Nanobody mutations against a bacterial DNA-packaging protein

Target: MTIEELYQAARIRVRKAVSDDLDADVRRVVNTAIADMKRIRIDDSWLSNPSDPLIVETILSYVKANYSIDTNAYPILSGIYDMNITKLKGDSRYFSVAPEPEQEEGGAPDDGMSDHIDSSGGEAGG

Starting nanobody, numbered sequentially like the target: QVQLVESGGALVQPGGSLRLSCAASGFTLSDYNIRWYRQAPGKEREWVAGMYPALGKTSYEDSVKGRFTISRDDARNTVYLQMNSLKPEDTAVYYCNVLVAGNYWGQGTQVTVSS

In silico complex, binder last:
């Protein structure tokens, strides 16, 4: 998913009425979660456009925990976040370059005039 | 390298005041929700106060409201808990807590209120 879609998913997880100031702050909290994953050495390729379910769930549980001001939800939400961080630390795949994501439509193209085809000169070499 | 260090706990008389400090390193406090908890002997940890920059709010457990105040010094990267009108039931180890690439607690600082 794109980072903008992740910001939207995070904003939906905050139950209070949404305002422009809250939207900007939710983006900061998402970015904080991502920066924190870099601190534990998760490879940047997992984080630039997060699509792995565990990465996404960890970020979203961090957001929900940070906006829990009452005590009933916080122990559950912080526990989920902590468990997900522990799973990430225990899986060596996240310390290496992520596999290429599957293409979702959009063959790569190129350009149109060359039915000559290739890609653009470019493919020259690539 | 995330680290929280609480200090300022002491023995005080009822009605006295203390200021606890939670010094943070390895992250910038102003970007994070910071919570104070306390644990009395034989009891579970209980939430005391929280500072929530995203919401522009501080919040307090009912029994400390009006007596305790949470504040922050961004230049020192430190959170404070000012405790006034202390009562014997405030006796506990006080912890600060943050979520930064994990769930971090300091080692705690002992507050004892007795005559």
């Amino acid at each position: 998913m794109t980072i903008e879609e992740l910001y939207q998913a995070a904003r939906i997880r905050v139950r209070k009425a949404v305002s422009d100031d809250l939207d900007a702050d939710v983006r900061r909290v998402v970015n904080t979660a991502i920066a924190d994953m870099k601190r534990i050495r998760i490879d940047d390729s997992w984080l630039s456009n997060p699509s792995d379910p565990l990465i996404v769930e960890t970020i979203l549980s961090y957001v929900k925990a940070n906006y829990s001001i009452d005590t009933n939800a916080y122990p559950i939400l912080s526990g989920i976040y902590d468990m997900n961080i522990t799973k990430l630390k225990g899986d060596s795949r996240y310390f290496s370059v992520a596999p290429e994501p599957e293409q979702e439509e959009g063959g790569a193209p190129d350009d149109g005039m060359s039915d000559h085809i290739d890609s653009s000169g470019g493919e020259a070499g690539g | 390298q995330v680290q929280l260090v609480e200090s300022g706990g002491a023995l005080v008389q009822p009605g006295g005041s203390l200021r606890l400090s939670c010094a943070a390193s390895g992250f910038t406090l102003s970007d994070y929700n910071i919570r104070w908890y306390r644990q009395a002997p034989g009891k579970e940890r209980e939430w005391v106060a929280g500072m929530y920059p995203a919401l522009g709010k501080t919040s307090y457990e009912d029994s400390v409201k009006g007596r305790f105040t949470i504040s922050r010094d961004d230049a020192r990267n430190t959170v404070y808990l000012q405790m006034n009108s202390l009562k014997p039931e405030d006796t506990a180890v006080y912890y600060c807590n943050v979520l930064v690439a994990g769930n971090y607690w300091g080692q705690g600082t002992q507050v004892t209120v007795s005559s």

All structures and effects below were computed, and none was confirmed by experiment.

1. L99W changed a CDR3 leucine that lay against target Y62, Y74, S78 and Y81, with a backbone hydrogen bond to Y62. The modelled interface deteriorated sharply. No reliable pose emerged, and the indole was probably too bulky for this tyrosine-lined patch.

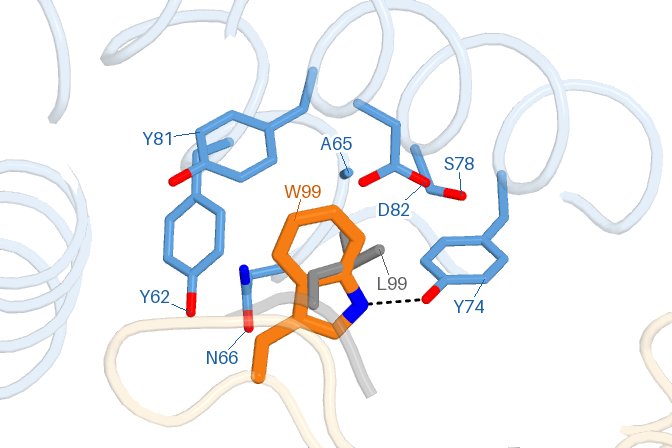
L99W near target Y62, Y74, S78 and Y81, with the old side chain gray, the new one orange and target residues blue. Throughout, dashed lines are the polar contacts of just the one model drawn; some don't hold up in repeat predictions, and the text doesn't count them.

2. A101F enlarged a CDR3 alanine that touched target D36 and hydrogen-bonded through its backbone to D36 and Y81. Predicted binding was essentially unchanged, so alanine stayed. The ring reached target R39 and I40, but the bond to Y81 disappeared, perhaps cancelling the gain.

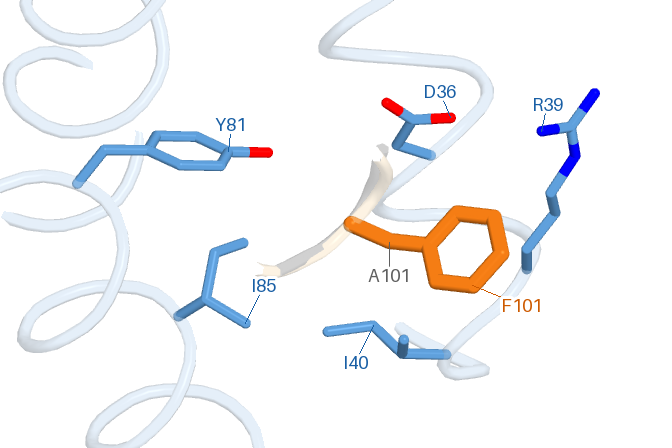
A101F beside target D36, R39, I40 and Y81.

3. G102S added a side chain to a CDR3 glycine whose backbone bonded to target Y81. This mutant was predicted to bind far worse and had no dependable pose. The loop may need glycine's small size or unusual backbone angles here.

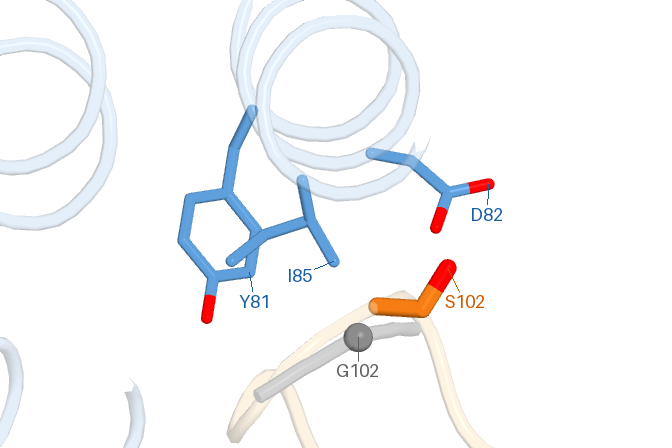
G102S laid onto the earlier design's pose, near target Y81, D82 and I85.

4. F27V and L99V shrank both a CDR1 phenylalanine that grazed target R39 and the leucine among the target's tyrosines. The modelled interface deteriorated badly, leaving the binding mode uncertain. Valine may be too short to fill either space, though the effects could not be separated.

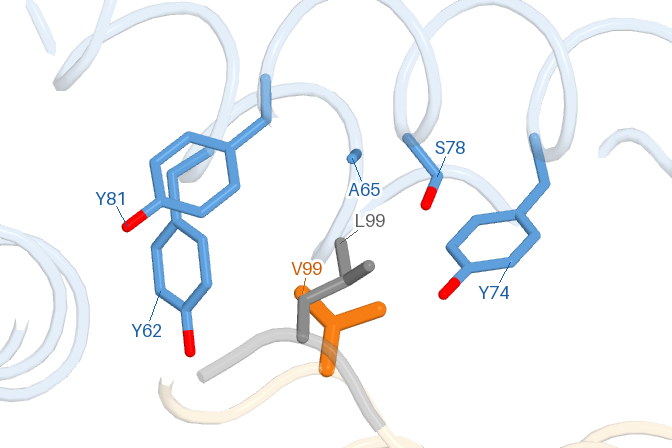
L99V with target Y62, Y74, S78 and Y81.

5. Y52D replaced a CDR2 tyrosine resting on target I69. Predicted binding got worse, and the nanobody could not be placed reliably. A small, charged carboxylate is probably a poor substitute for a ring next to isoleucine.

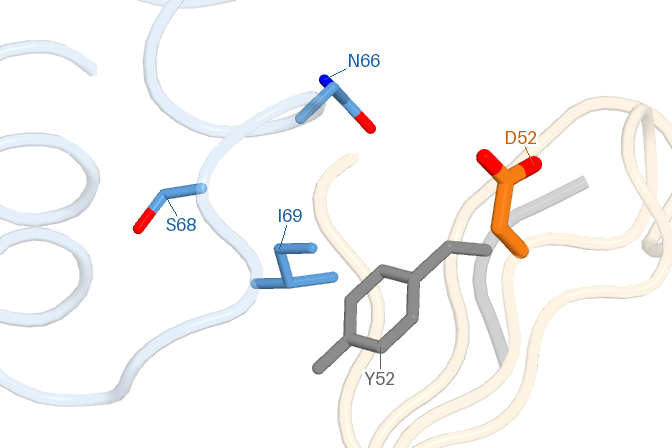
Y52D laid onto the earlier design's pose, near target N66, S68 and I69.

6. L99F put a phenyl ring where leucine met target Y62, Y74, S78 and Y81. The modelled interface deteriorated, with no trustworthy pose to inspect. Taken with the tryptophan, this suggested that the patch suits leucine's shape better than a rigid aromatic ring.

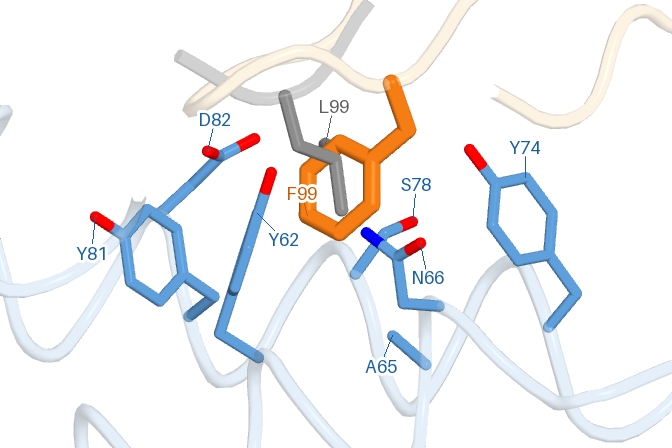
L99F among target Y62, Y74, S78 and Y81.

7. N33L removed a CDR1 amide that hydrogen-bonded to target N66, including its backbone. The modelled interface held about level, and asparagine was retained. Leucine settled against target N66 and I69, while binder L99 lost touch with target Y74. New packing apparently made up for what was lost.

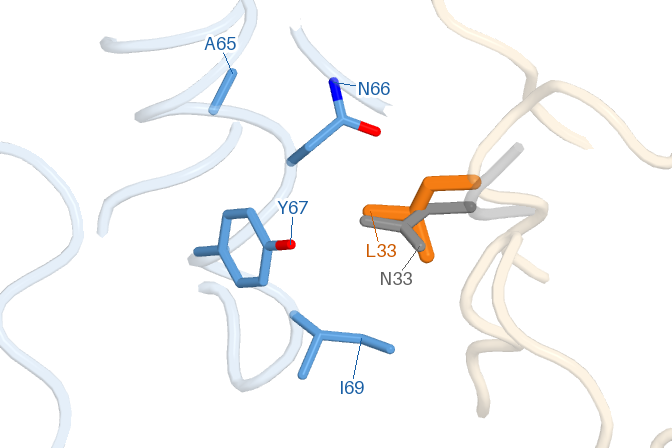
N33L next to target N66 and I69.

8. Y32R and L99A changed a CDR1 tyrosine lying on target T32 and trimmed the leucine in the tyrosine patch. The pair was predicted to bind worse, without a convincing pose. Alanine would leave much of that patch uncovered, a plausible cause, but this mutant alone could not assign blame.

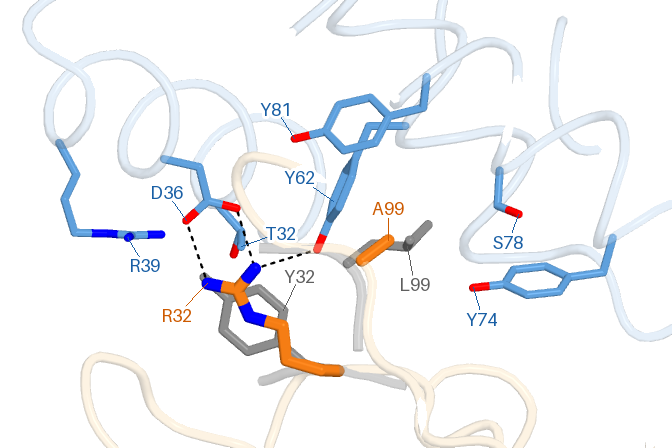
L99A and Y32R with target T32, D36, Y62, Y74 and Y81.

9. R35Y replaced a CDR1 arginine that hydrogen-bonded to the backbone of target A65 and S68, and both bonded to and leaned on Y74. The modelled interface deteriorated, and the pose became uncertain. Tyrosine probably cannot reproduce arginine's flexible reach and multiple hydrogen-bond donors.

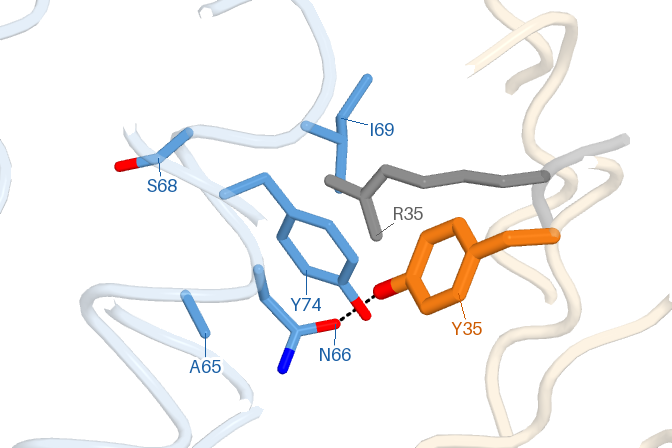
R35Y near target A65, S68 and Y74.

10. Y52W enlarged the CDR2 ring that sat against target I69. The modelled interface improved, making this the best design so far. Tryptophan kept I69, added packing on target Y67 and hydrogen-bonded to the backbone of N66. Its broader ring and NH donor likely suited this edge of the site. Elsewhere, the backbone of binder G26 gained a bond to target R39, while binder R35 lost its bond to A65.

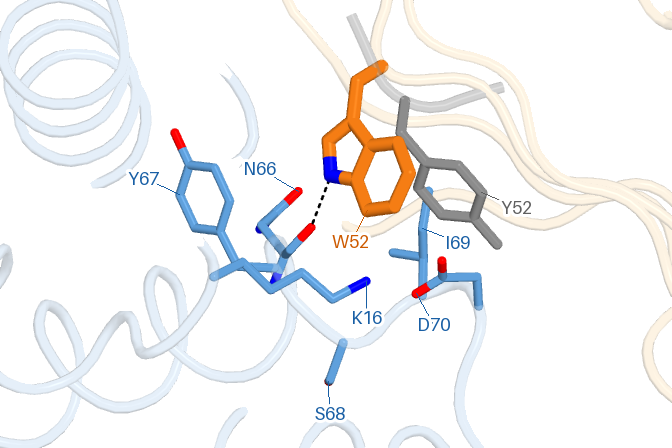
Y52W beside target N66, Y67 and I69.

11. Y32R was tried alone on the W52 design, where the tyrosine touched target T32, D36 and Y62 and hydrogen-bonded to D36. It was predicted to bind better and was carried forward. Arginine formed a salt bridge with D36, the likely source of the gain, and binder N103 picked up a hydrogen bond to target S78. That pointed to L99A as the problem in mutant 8, although the background had since changed.

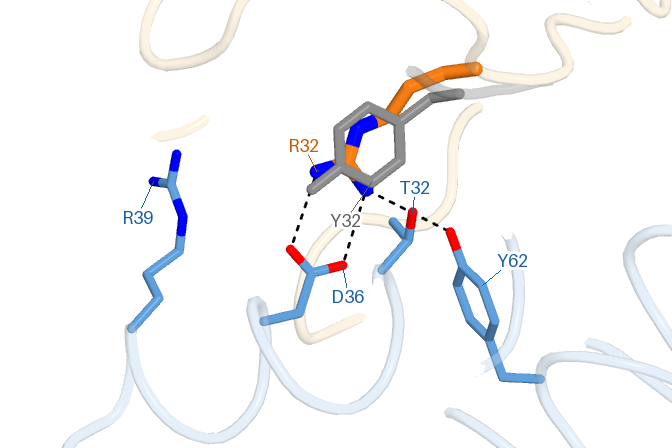
Y32R with target T32, D36, R39 and Y62.

12. G26T and N33E altered a CDR1 glycine whose backbone bonded to target R39 and the asparagine bonded to target N66. Compared with the W52/R32 design, the modelled interface deteriorated severely. Binder T26 made no lasting contact. Binder E33 formed a salt bridge with target R28 but sat close to the like-charged D25, and the bridge from binder R32 to target D36 was lost. Charge repulsion, a disturbed loop or both could have been responsible.

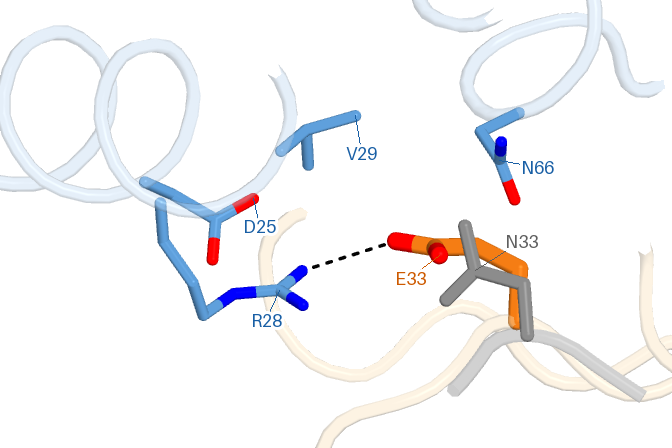
N33E near target D25, R28 and N66.

13. F27M swapped the CDR1 ring that only brushed target R39 for a flexible chain. Predicted binding was much worse. Methionine had no stable target contact, and binder V100 came off target R39. Such small changes hardly explained the drop, so F27 may mainly support the loop's shape.

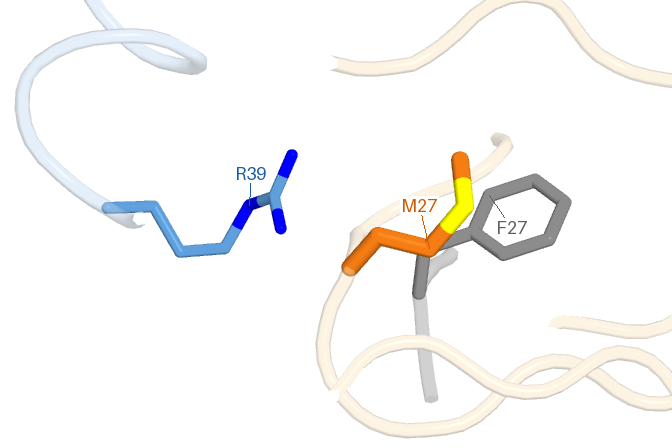
F27M near target R39.

14. F27Y added a hydroxyl to that same ring at the fringe of target R39. The modelled interface deteriorated, though less than with methionine. Tyrosine did pack against R39, but binder V100 again lost its contact there. Keeping a ring perhaps preserved part of a structural role that phenylalanine filled better.

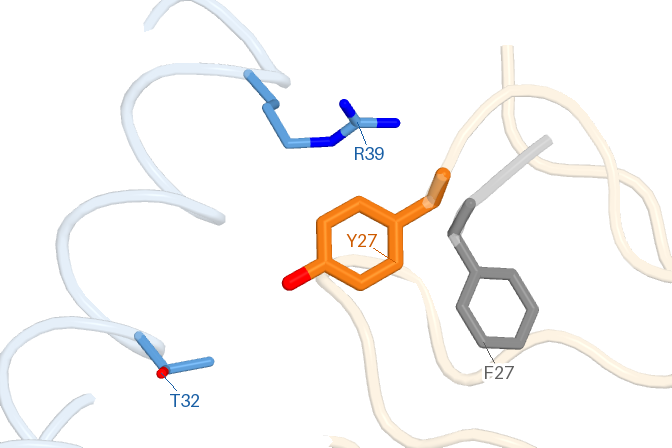
F27Y near target T32 and R39.

15. R35Y and N97I replaced the arginine, now resting on target I69 and Y74, and a CDR3 asparagine that touched and hydrogen-bonded to Y74. This mutant was predicted to bind far worse, and no credible pose was found. R35Y had already hurt alone, and isoleucine could not supply the bond to Y74, but its share of the damage remained unknown.

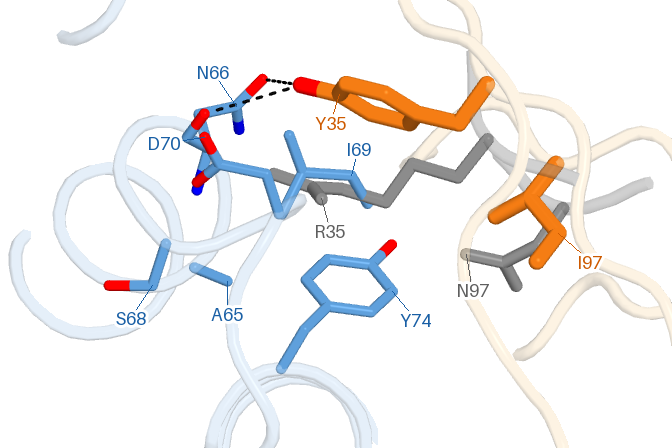
R35Y and N97I around target I69 and Y74.

16. L29V and W52H changed a CDR1 leucine with no persistent target contact and the tryptophan lying on target I69. The modelled interface improved, and both mutations were kept. Binder V29 still made no steady contact, whereas H52 hydrogen-bonded to target D25 and binder R35 regained its bond to the A65 backbone. Histidine offers a ring that can donate to a carboxylate, which may explain the gain, but an indirect effect of valine could not be excluded.

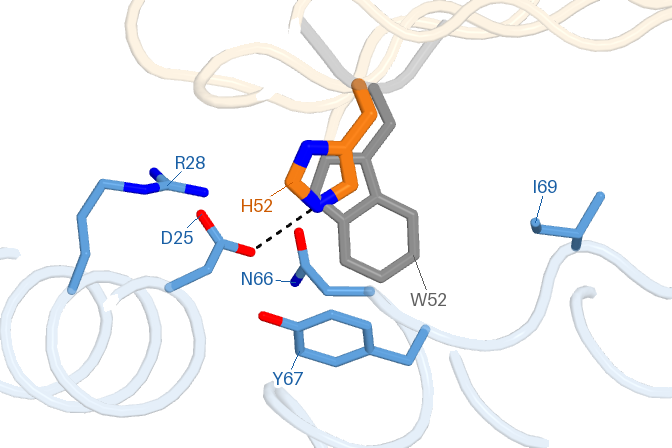
W52H with target D25, N66, Y67 and I69.

The best design overall was mutant 16, which carried L29V, Y32R and Y52H relative to the start. Its interface was modelled with confidence, and it was predicted to bind far better than the starting nanobody.

Final sequence: QVQLVESGGALVQPGGSLRLSCAASGFTVSDRNIRWYRQAPGKEREWVAGMHPALGKTSYEDSVKGRFTISRDDARNTVYLQMNSLKPEDTAVYYCNVLVAGNYWGQGTQVTVSS

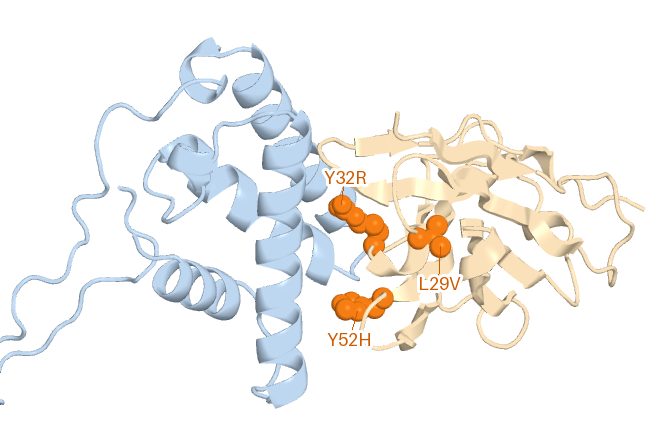
The final complex, with the target pale blue, the binder pale orange and the side chains that differ from the start as orange spheres.

For this target, the predictions favored leucine at binder position 99, set against target Y62, Y74, S78 and Y81. Aromatic replacements did worse, as did smaller ones, which were only tried alongside other mutations. Binder R35 and N97 were best left in place around target Y74, with R35 also reaching the A65 backbone. In CDR3, A101 and N103 supplied backbone bonds to target D36, Y81 and D82, and glycine was preferred to serine between them.

The predictions also favored side chains that complement the target's acids: arginine at binder 32 facing D36, even with target R39 nearby, and a hydrogen-bonding ring at binder 52. That ring was either tryptophan against target N66, Y67 and I69 or, together with V29, histidine toward D25. Leucine at binder 33 and phenylalanine at 101 were tolerated without benefit. The changes to avoid were aspartate at 52, glutamate at 33 combined with threonine at 26, and replacing F27, which mattered despite its minimal contact with the target.